Scientist: The target is the Actinobacteria/chloroflexi VLRF1 release factor domain-containing protein from Actinomycetota.

Target sequence: MSRTVEVAPARLERWVEGFAARHDGATRADVPGSFVLTGGDGSTATGEPFDHARIGVVLVRRGGHAVGRDEGGDLVAHTCGTAYVQGRTKKGGWSQQRYARRRGNQADGVIDKVSELALRHLEPGSVDALVLGGDRRMAEQVLDDDRLAHLRDLPRRTLWDLPDPRFAVLEEAARRARAIRITLEDASDRG

Starting binder: MFDFSKLIVKEVENEEEIKEIAKEIAESNKKYKPYIARNDDYLLALIYSKKTGRIVGIFRYRIA

Colleague: Every structure here, and every gain, loss or lack of change in binding, is a computational estimate rather than a measurement.

Scientist: What happens in the first trial, with phenylalanine in place of the binder's Tyr35 and glutamate in place of Asn39?

Colleague: The pair is predicted to impair binding greatly. On the binder's second strand, Tyr35 rests against target Val31 and Pro32, while Asn39 hydrogen-bonds to target Thr27. The variant has no reliable placement, so the lost hydroxyl and the added charge are both suspects.

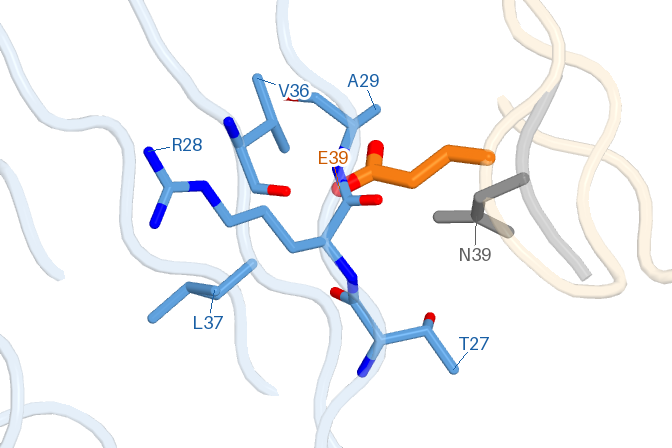
Glutamate in place of Asn39, overlaid on the parent pose near target Thr27 and Ala29, with the old side chain gray, the new one orange and target residues blue. The close-ups each come from a single predicted structure, whose polar contacts are dashed; the text goes by what most predictions agree on, which may be fewer bonds.

Scientist: And glutamine in place of Tyr35, with glycine in place of Asp40?

Colleague: That variant is predicted to bind far worse, and its contacts are uncertain. It gives up the ring against target Val31 and Pro32. Binder Asp40 has no steady contact, though glycine could loosen its loop.

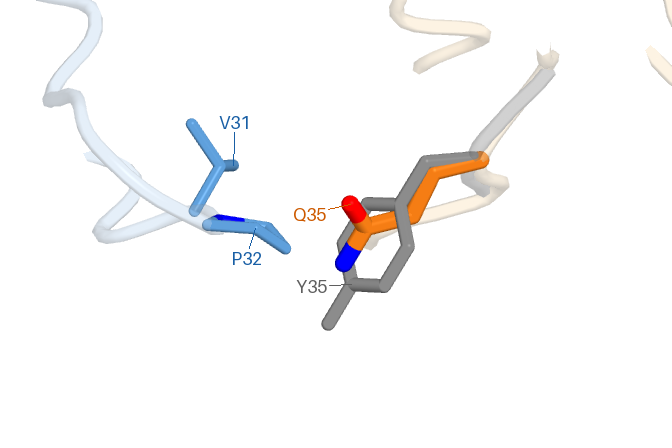
Glutamine in place of Tyr35, overlaid on the parent pose beside target Val31 and Pro32.

Scientist: What about glutamine in place of Asn39 and phenylalanine in place of Leu46?

Colleague: They are predicted to impair binding, leaving no dependable pose. Both side chains grow, which might disturb Asn39's hydrogen bond to target Thr27 or crowd target Val31, where Leu46 sits from the third strand.

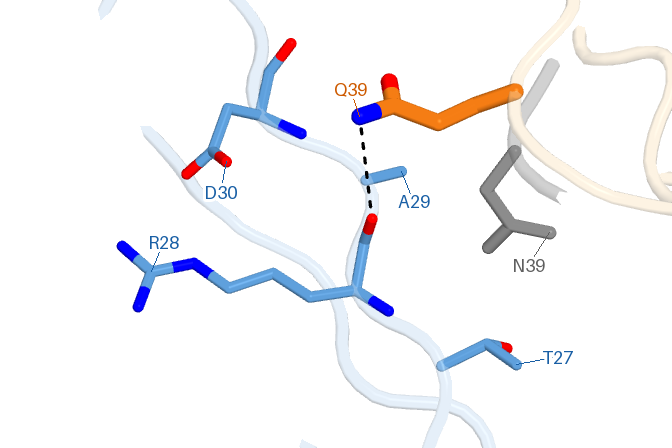
Glutamine in place of Asn39, near target Thr27 through Asp30.

Scientist: Suppose we put tryptophan in place of Tyr48, aspartate in place of Arg54, and lysine in place of both Ile55 and Ile58?

Colleague: Predicted binding is much worse, with no clear placement. Tyr48 hydrogen-bonds to the backbone of target Pro32, Arg54 forms a salt bridge with target Glu48, and the isoleucines cover target Thr46 and Val36. Reversing a charge and adding others at nonpolar contacts could each hurt.

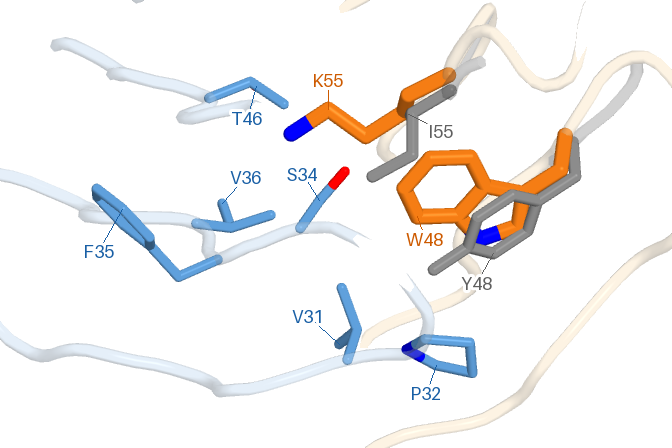
Tryptophan in place of Tyr48 and lysine in place of Ile55, overlaid on the parent pose near target Pro32 and Thr46.

Scientist: How about glutamate in place of Leu7 and leucine in place of Val12?

Colleague: This binder is predicted to bind worse, and its pose is unresolved. Both are loop positions: Leu7 only grazes target Thr46 and Thr183, and Val12 has no steady partner. These contacts don't explain the loss.

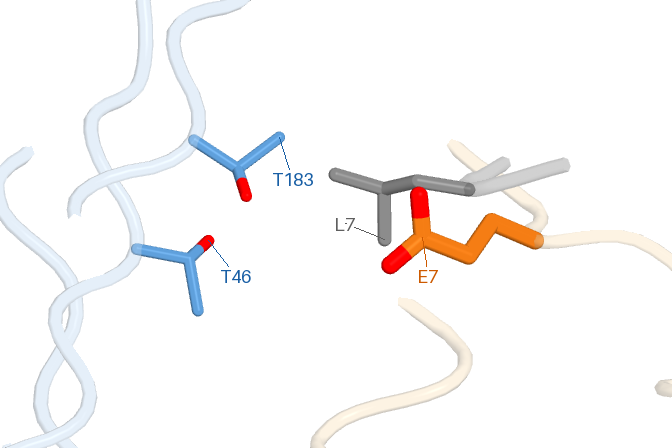
Glutamate in place of Leu7, near target Thr46 and Thr183.

Scientist: What follows from aspartate in place of Glu11, serine in place of Asn39, valine in place of Ile58 and glutamate in place of Arg60?

Colleague: The set is predicted to impair binding severely. Arg60, on the fourth strand, lies against target Thr38 and hydrogen-bonds to target Thr44 and the Gly42 backbone. Glutamate cannot donate such bonds, and the shorter residues at 39 and 58 may fall short of target Thr27 and Val36. Without a trustworthy pose, that remains inference.

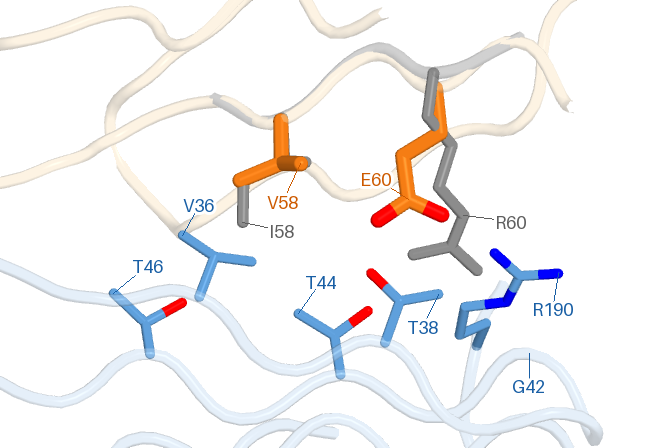
Glutamate in place of Arg60 and valine in place of Ile58, overlaid on the parent pose near target Val36, Gly42 and Thr44.

Scientist: And isoleucine in place of Tyr35, with tyrosine in place of Arg54?

Colleague: Far worse binding is predicted, with no settled arrangement. Tyrosine cannot keep the loop's salt bridge to target Glu48, and branched isoleucine may fit target Val31 and Pro32 poorly.

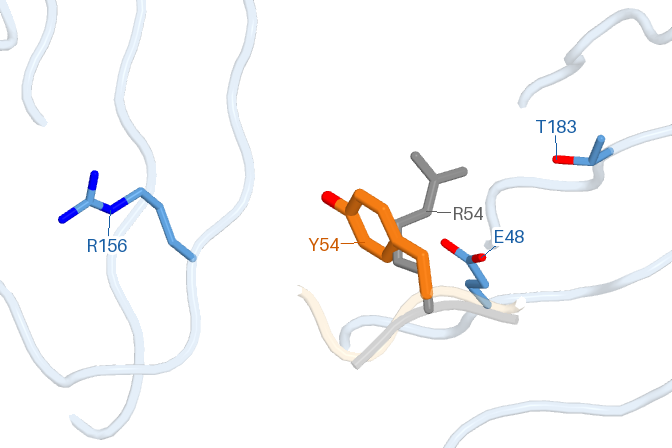
Tyrosine in place of Arg54, overlaid on the parent pose near target Glu48.

Scientist: What about aspartate in place of Leu7 and lysine in place of Leu46?

Colleague: These are predicted to impair binding sharply, so the starting binder remains the parent sequence. The new contacts are unknown, but lysine would bring a charge to the nonpolar target Val31, which probably suits leucine better.

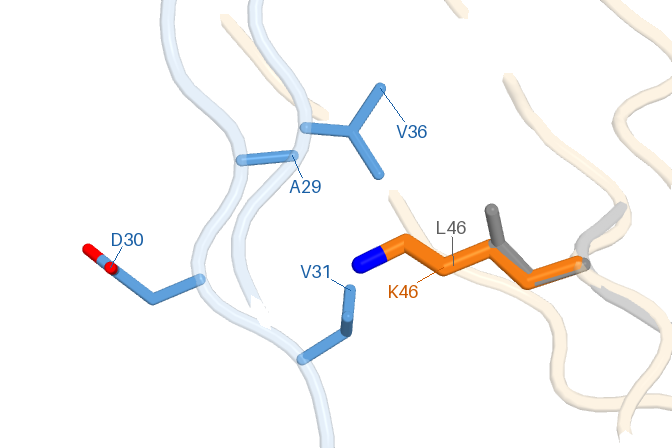
Lysine in place of Leu46, overlaid on the parent pose near target Val31 and Val36.

Scientist: How does leucine in place of Ile36 do, with lysine in place of Arg60?

Colleague: It is predicted to bind far better, and becomes the parent sequence. Lys60 keeps the hydrogen bond to the target's Gly42 backbone and rests against target Thr44. Arginine's close approach to target Arg190 is gone, plausibly easing repulsion. Binder Asn39 now hydrogen-bonds to target Thr38 and the Thr27 backbone, and binder Asp41 to Thr27. Position 36 has no steady contact either way, but could contribute indirectly.

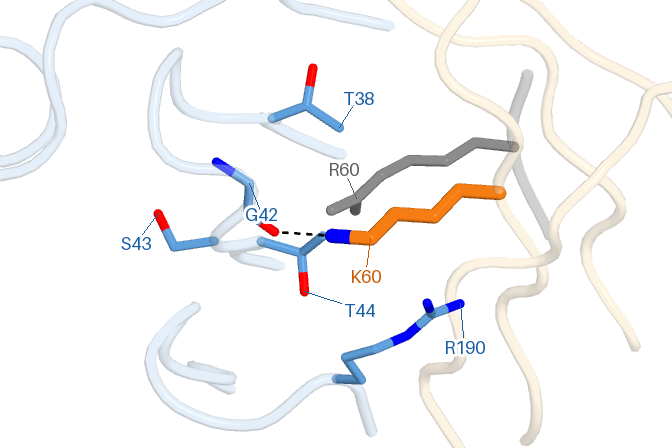
Lysine in place of Arg60, near target Gly42, Thr44 and Arg190.

Scientist: Now aspartate in place of Glu11, alanine in place of Asn39, glycine in place of Asp40 and phenylalanine in place of Tyr42?

Colleague: Together they are predicted to improve binding, and all carry forward. Ala39 gives up asparagine's hydrogen bonds but still touches target Thr27. Phe42 keeps target Thr38 and adds Gly42, while binder Ile55 gains target Val31, Ser34 and Thr46. The binder's Asp11 and Gly40 only brush the surface. Closer nonpolar packing may outweigh the lost hydrogen bonds, which include those from binder Asp41 and Tyr48.

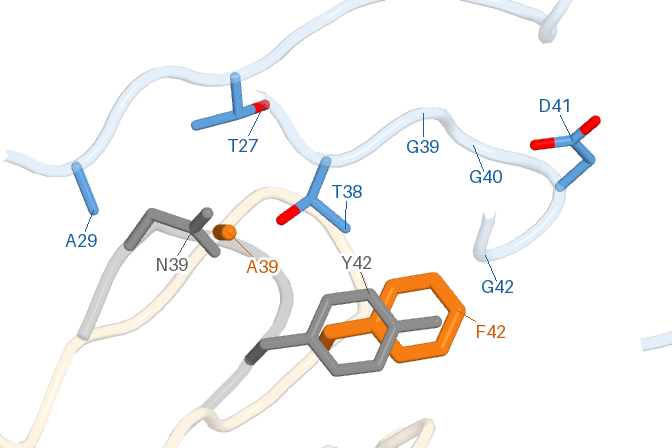
Phenylalanine in place of Tyr42 and alanine in place of Asn39, near target Thr27, Thr38 and Gly42.

Scientist: What about lysine in place of Ile58 and tyrosine in place of Arg62?

Colleague: The result is predicted to bind much worse and cannot be placed reliably. Ile58 covers target Val36 and Thr44, where burying a charge could be costly. Tyrosine may also forfeit Arg62's hydrogen bond to the target's Gly40 backbone.

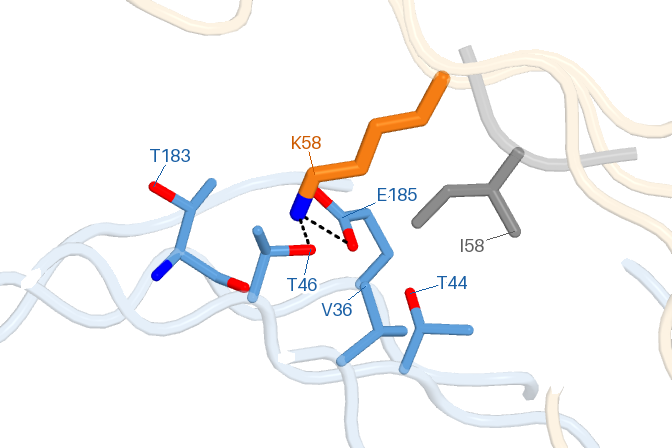
Lysine in place of Ile58, near target Val36 and Thr44.

Scientist: And glutamate in place of both the binder's Gly40 and Lys60?

Colleague: That is predicted to impair binding heavily, with no credible pose. Position 40 only skims target Thr27, whereas Lys60 donates a hydrogen bond to the target's Gly42 backbone. Both trials with glutamate at 60 fare badly, suggesting a donor matters, though neither isolates it.

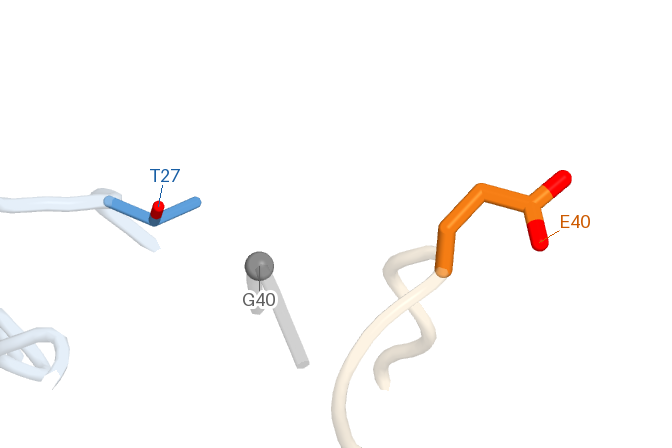
Glutamate in place of binder Gly40, overlaid on the parent pose near target Thr27.

Scientist: What comes of valine in place of Leu7, glutamine in place of Ala39, tyrosine in place of Arg54 and glutamate in place of Arg62?

Colleague: Binding is predicted to be far worse. The original residues meet target Thr183, Thr27, Glu48 and Gly40, respectively, and the new contacts are unresolved. Removing both arginines sacrifices a salt bridge and a backbone hydrogen bond, a plausible cause.

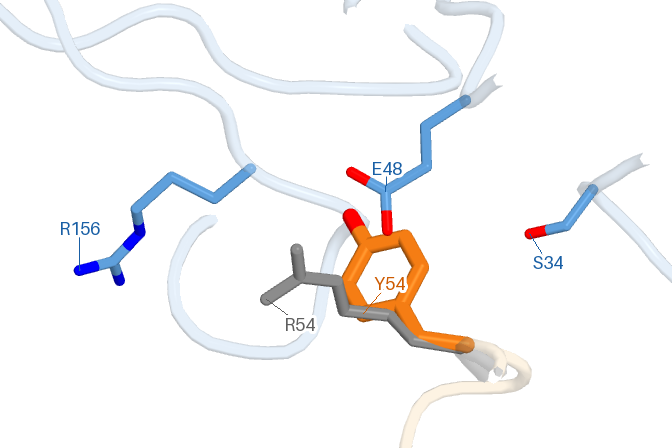
Tyrosine in place of Arg54, overlaid on the parent pose near target Ser34, Glu48 and Arg156.

Scientist: How about phenylalanine in place of Tyr48 and lysine in place of Arg62?

Colleague: The substitutions are predicted to impair binding. The ring's contact moves from target Pro32 to Val31, and lysine merely grazes target Gly40, losing the hydrogen bond. Binder Ile55 and Ile58 also lose target Val31 and Val36, respectively, so even conservative changes seem to disturb nearby packing.

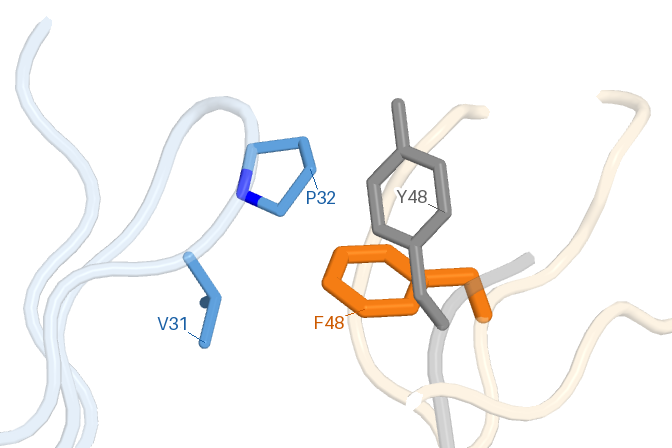
Phenylalanine in place of Tyr48, beside target Val31 and Pro32.

Scientist: And glutamine in place of both Phe42 and Arg62?

Colleague: This variant is predicted to bind worse. Gln42 retains target Thr38 but not Gly42, and Gln62 has no steady contact. The binder shifts, restoring Tyr48's hydrogen bond to target Pro32 but separating Ile55 and Ile58 from target Val31, Ser34 and Val36, apparently a poor trade.

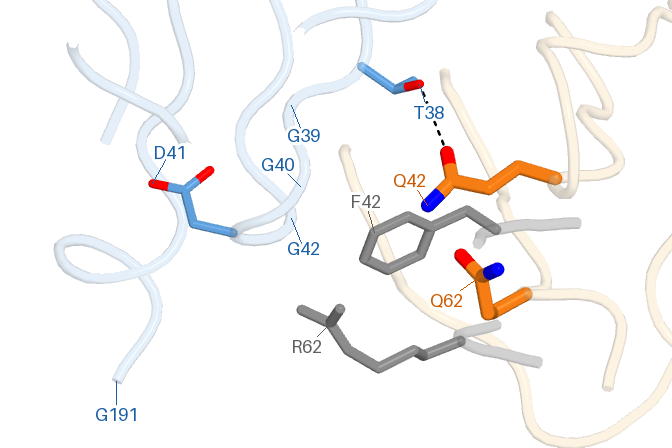
Glutamine in place of Phe42 and Arg62, near target Thr38, Gly40 and Gly42.

Scientist: What about glutamine in place of Tyr35, with lysine in place of the binder's Asp41?

Colleague: The pair is predicted to improve binding and enters the parent sequence. Gln35 loses target Pro32 but keeps Val31 and hydrogen-bonds to the target's Asp30 backbone. Lys41 bonds to the target's Gly40 backbone, whereas aspartate had no steady partner. Binder Asp11, Gly53 and Ile55 also gain target Arg190, Ser34 and Phe35, respectively. The same glutamine accompanied a large loss in the second trial, so its value may depend on the surrounding sequence.

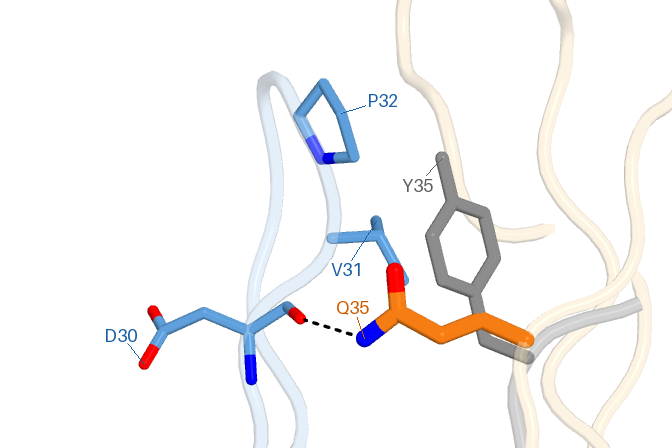
Glutamine in place of Tyr35, beside target Asp30, Val31 and Pro32.

Scientist: And glutamine in place of Ala39, with arginine in place of Lys41?

Colleague: Worse binding is predicted. Alanine simply rests on target Thr27 and Thr38, while glutamine adds hydrogen bonds to both and to target Val36. However, Arg41 loses the bond to target Gly40, and binder Asp11 and Lys60 lose some packing. Extra hydrogen bonds need not repay losses elsewhere.

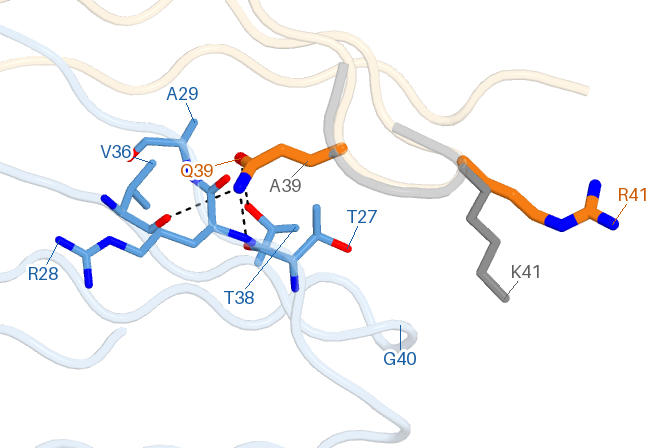
Glutamine in place of Ala39 and arginine in place of Lys41, near target Thr27, Thr38 and Gly40.

Scientist: What about alanine in place of Ile18 and arginine in place of Glu20?

Colleague: Predicted binding is essentially unchanged, and the parent sequence stays. Both positions lie on the binder's helix, with no steady target contact before or after, which probably explains it.

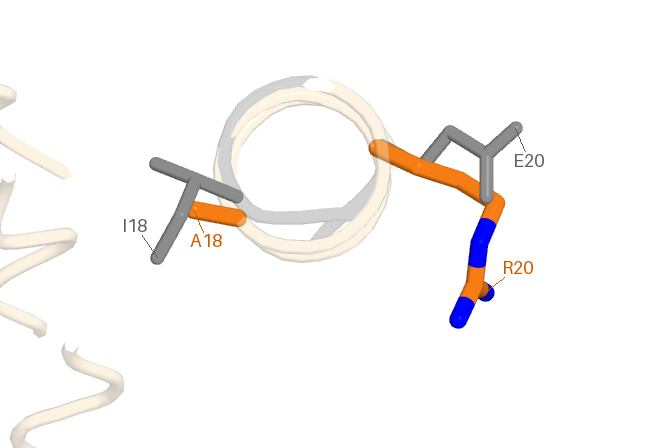
Alanine in place of Ile18 and arginine in place of Glu20, with no target residue close enough to draw.

Scientist: Which design is best overall?

Colleague: The one from the sixteenth trial, predicted to bind far better than the start. It carries Asp11, Gln35, Leu36, Ala39, Gly40, Lys41, Phe42 and Lys60: MFDFSKLIVKDVENEEEIKEIAKEIAESNKKYKPQLARAGKFLLALIYSKKTGRIVGIFKYRIA

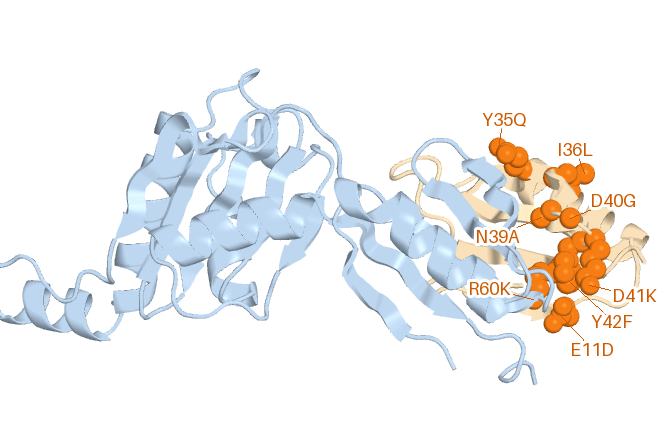
The final complex, with the target pale blue, the binder pale orange and side chains that differ from the start as orange spheres.

Scientist: So what does this target want from a binder?

Colleague: The predictions favor nonpolar cover for its exposed strands: binder Leu46, Tyr48, Ile55 and Ile58 over target Val31, Pro32 and Val36, with Ala39 and Phe42 around target Thr38. They also favor hydrogen bonds to its backbone, from binder Gln35, Lys41 and Lys60 to target Asp30, Gly40 and Gly42, respectively. Complementary charges put binder Arg54 by target Glu48 and binder Asp11 by target Arg190.

Because the substitutions come in groups, each preference is an inference. Still, the predictions argue against charges at binder positions 7, 46, 55 and 58, glutamate at 60, glutamine at 39, and replacing Tyr48, Arg54 or Arg62.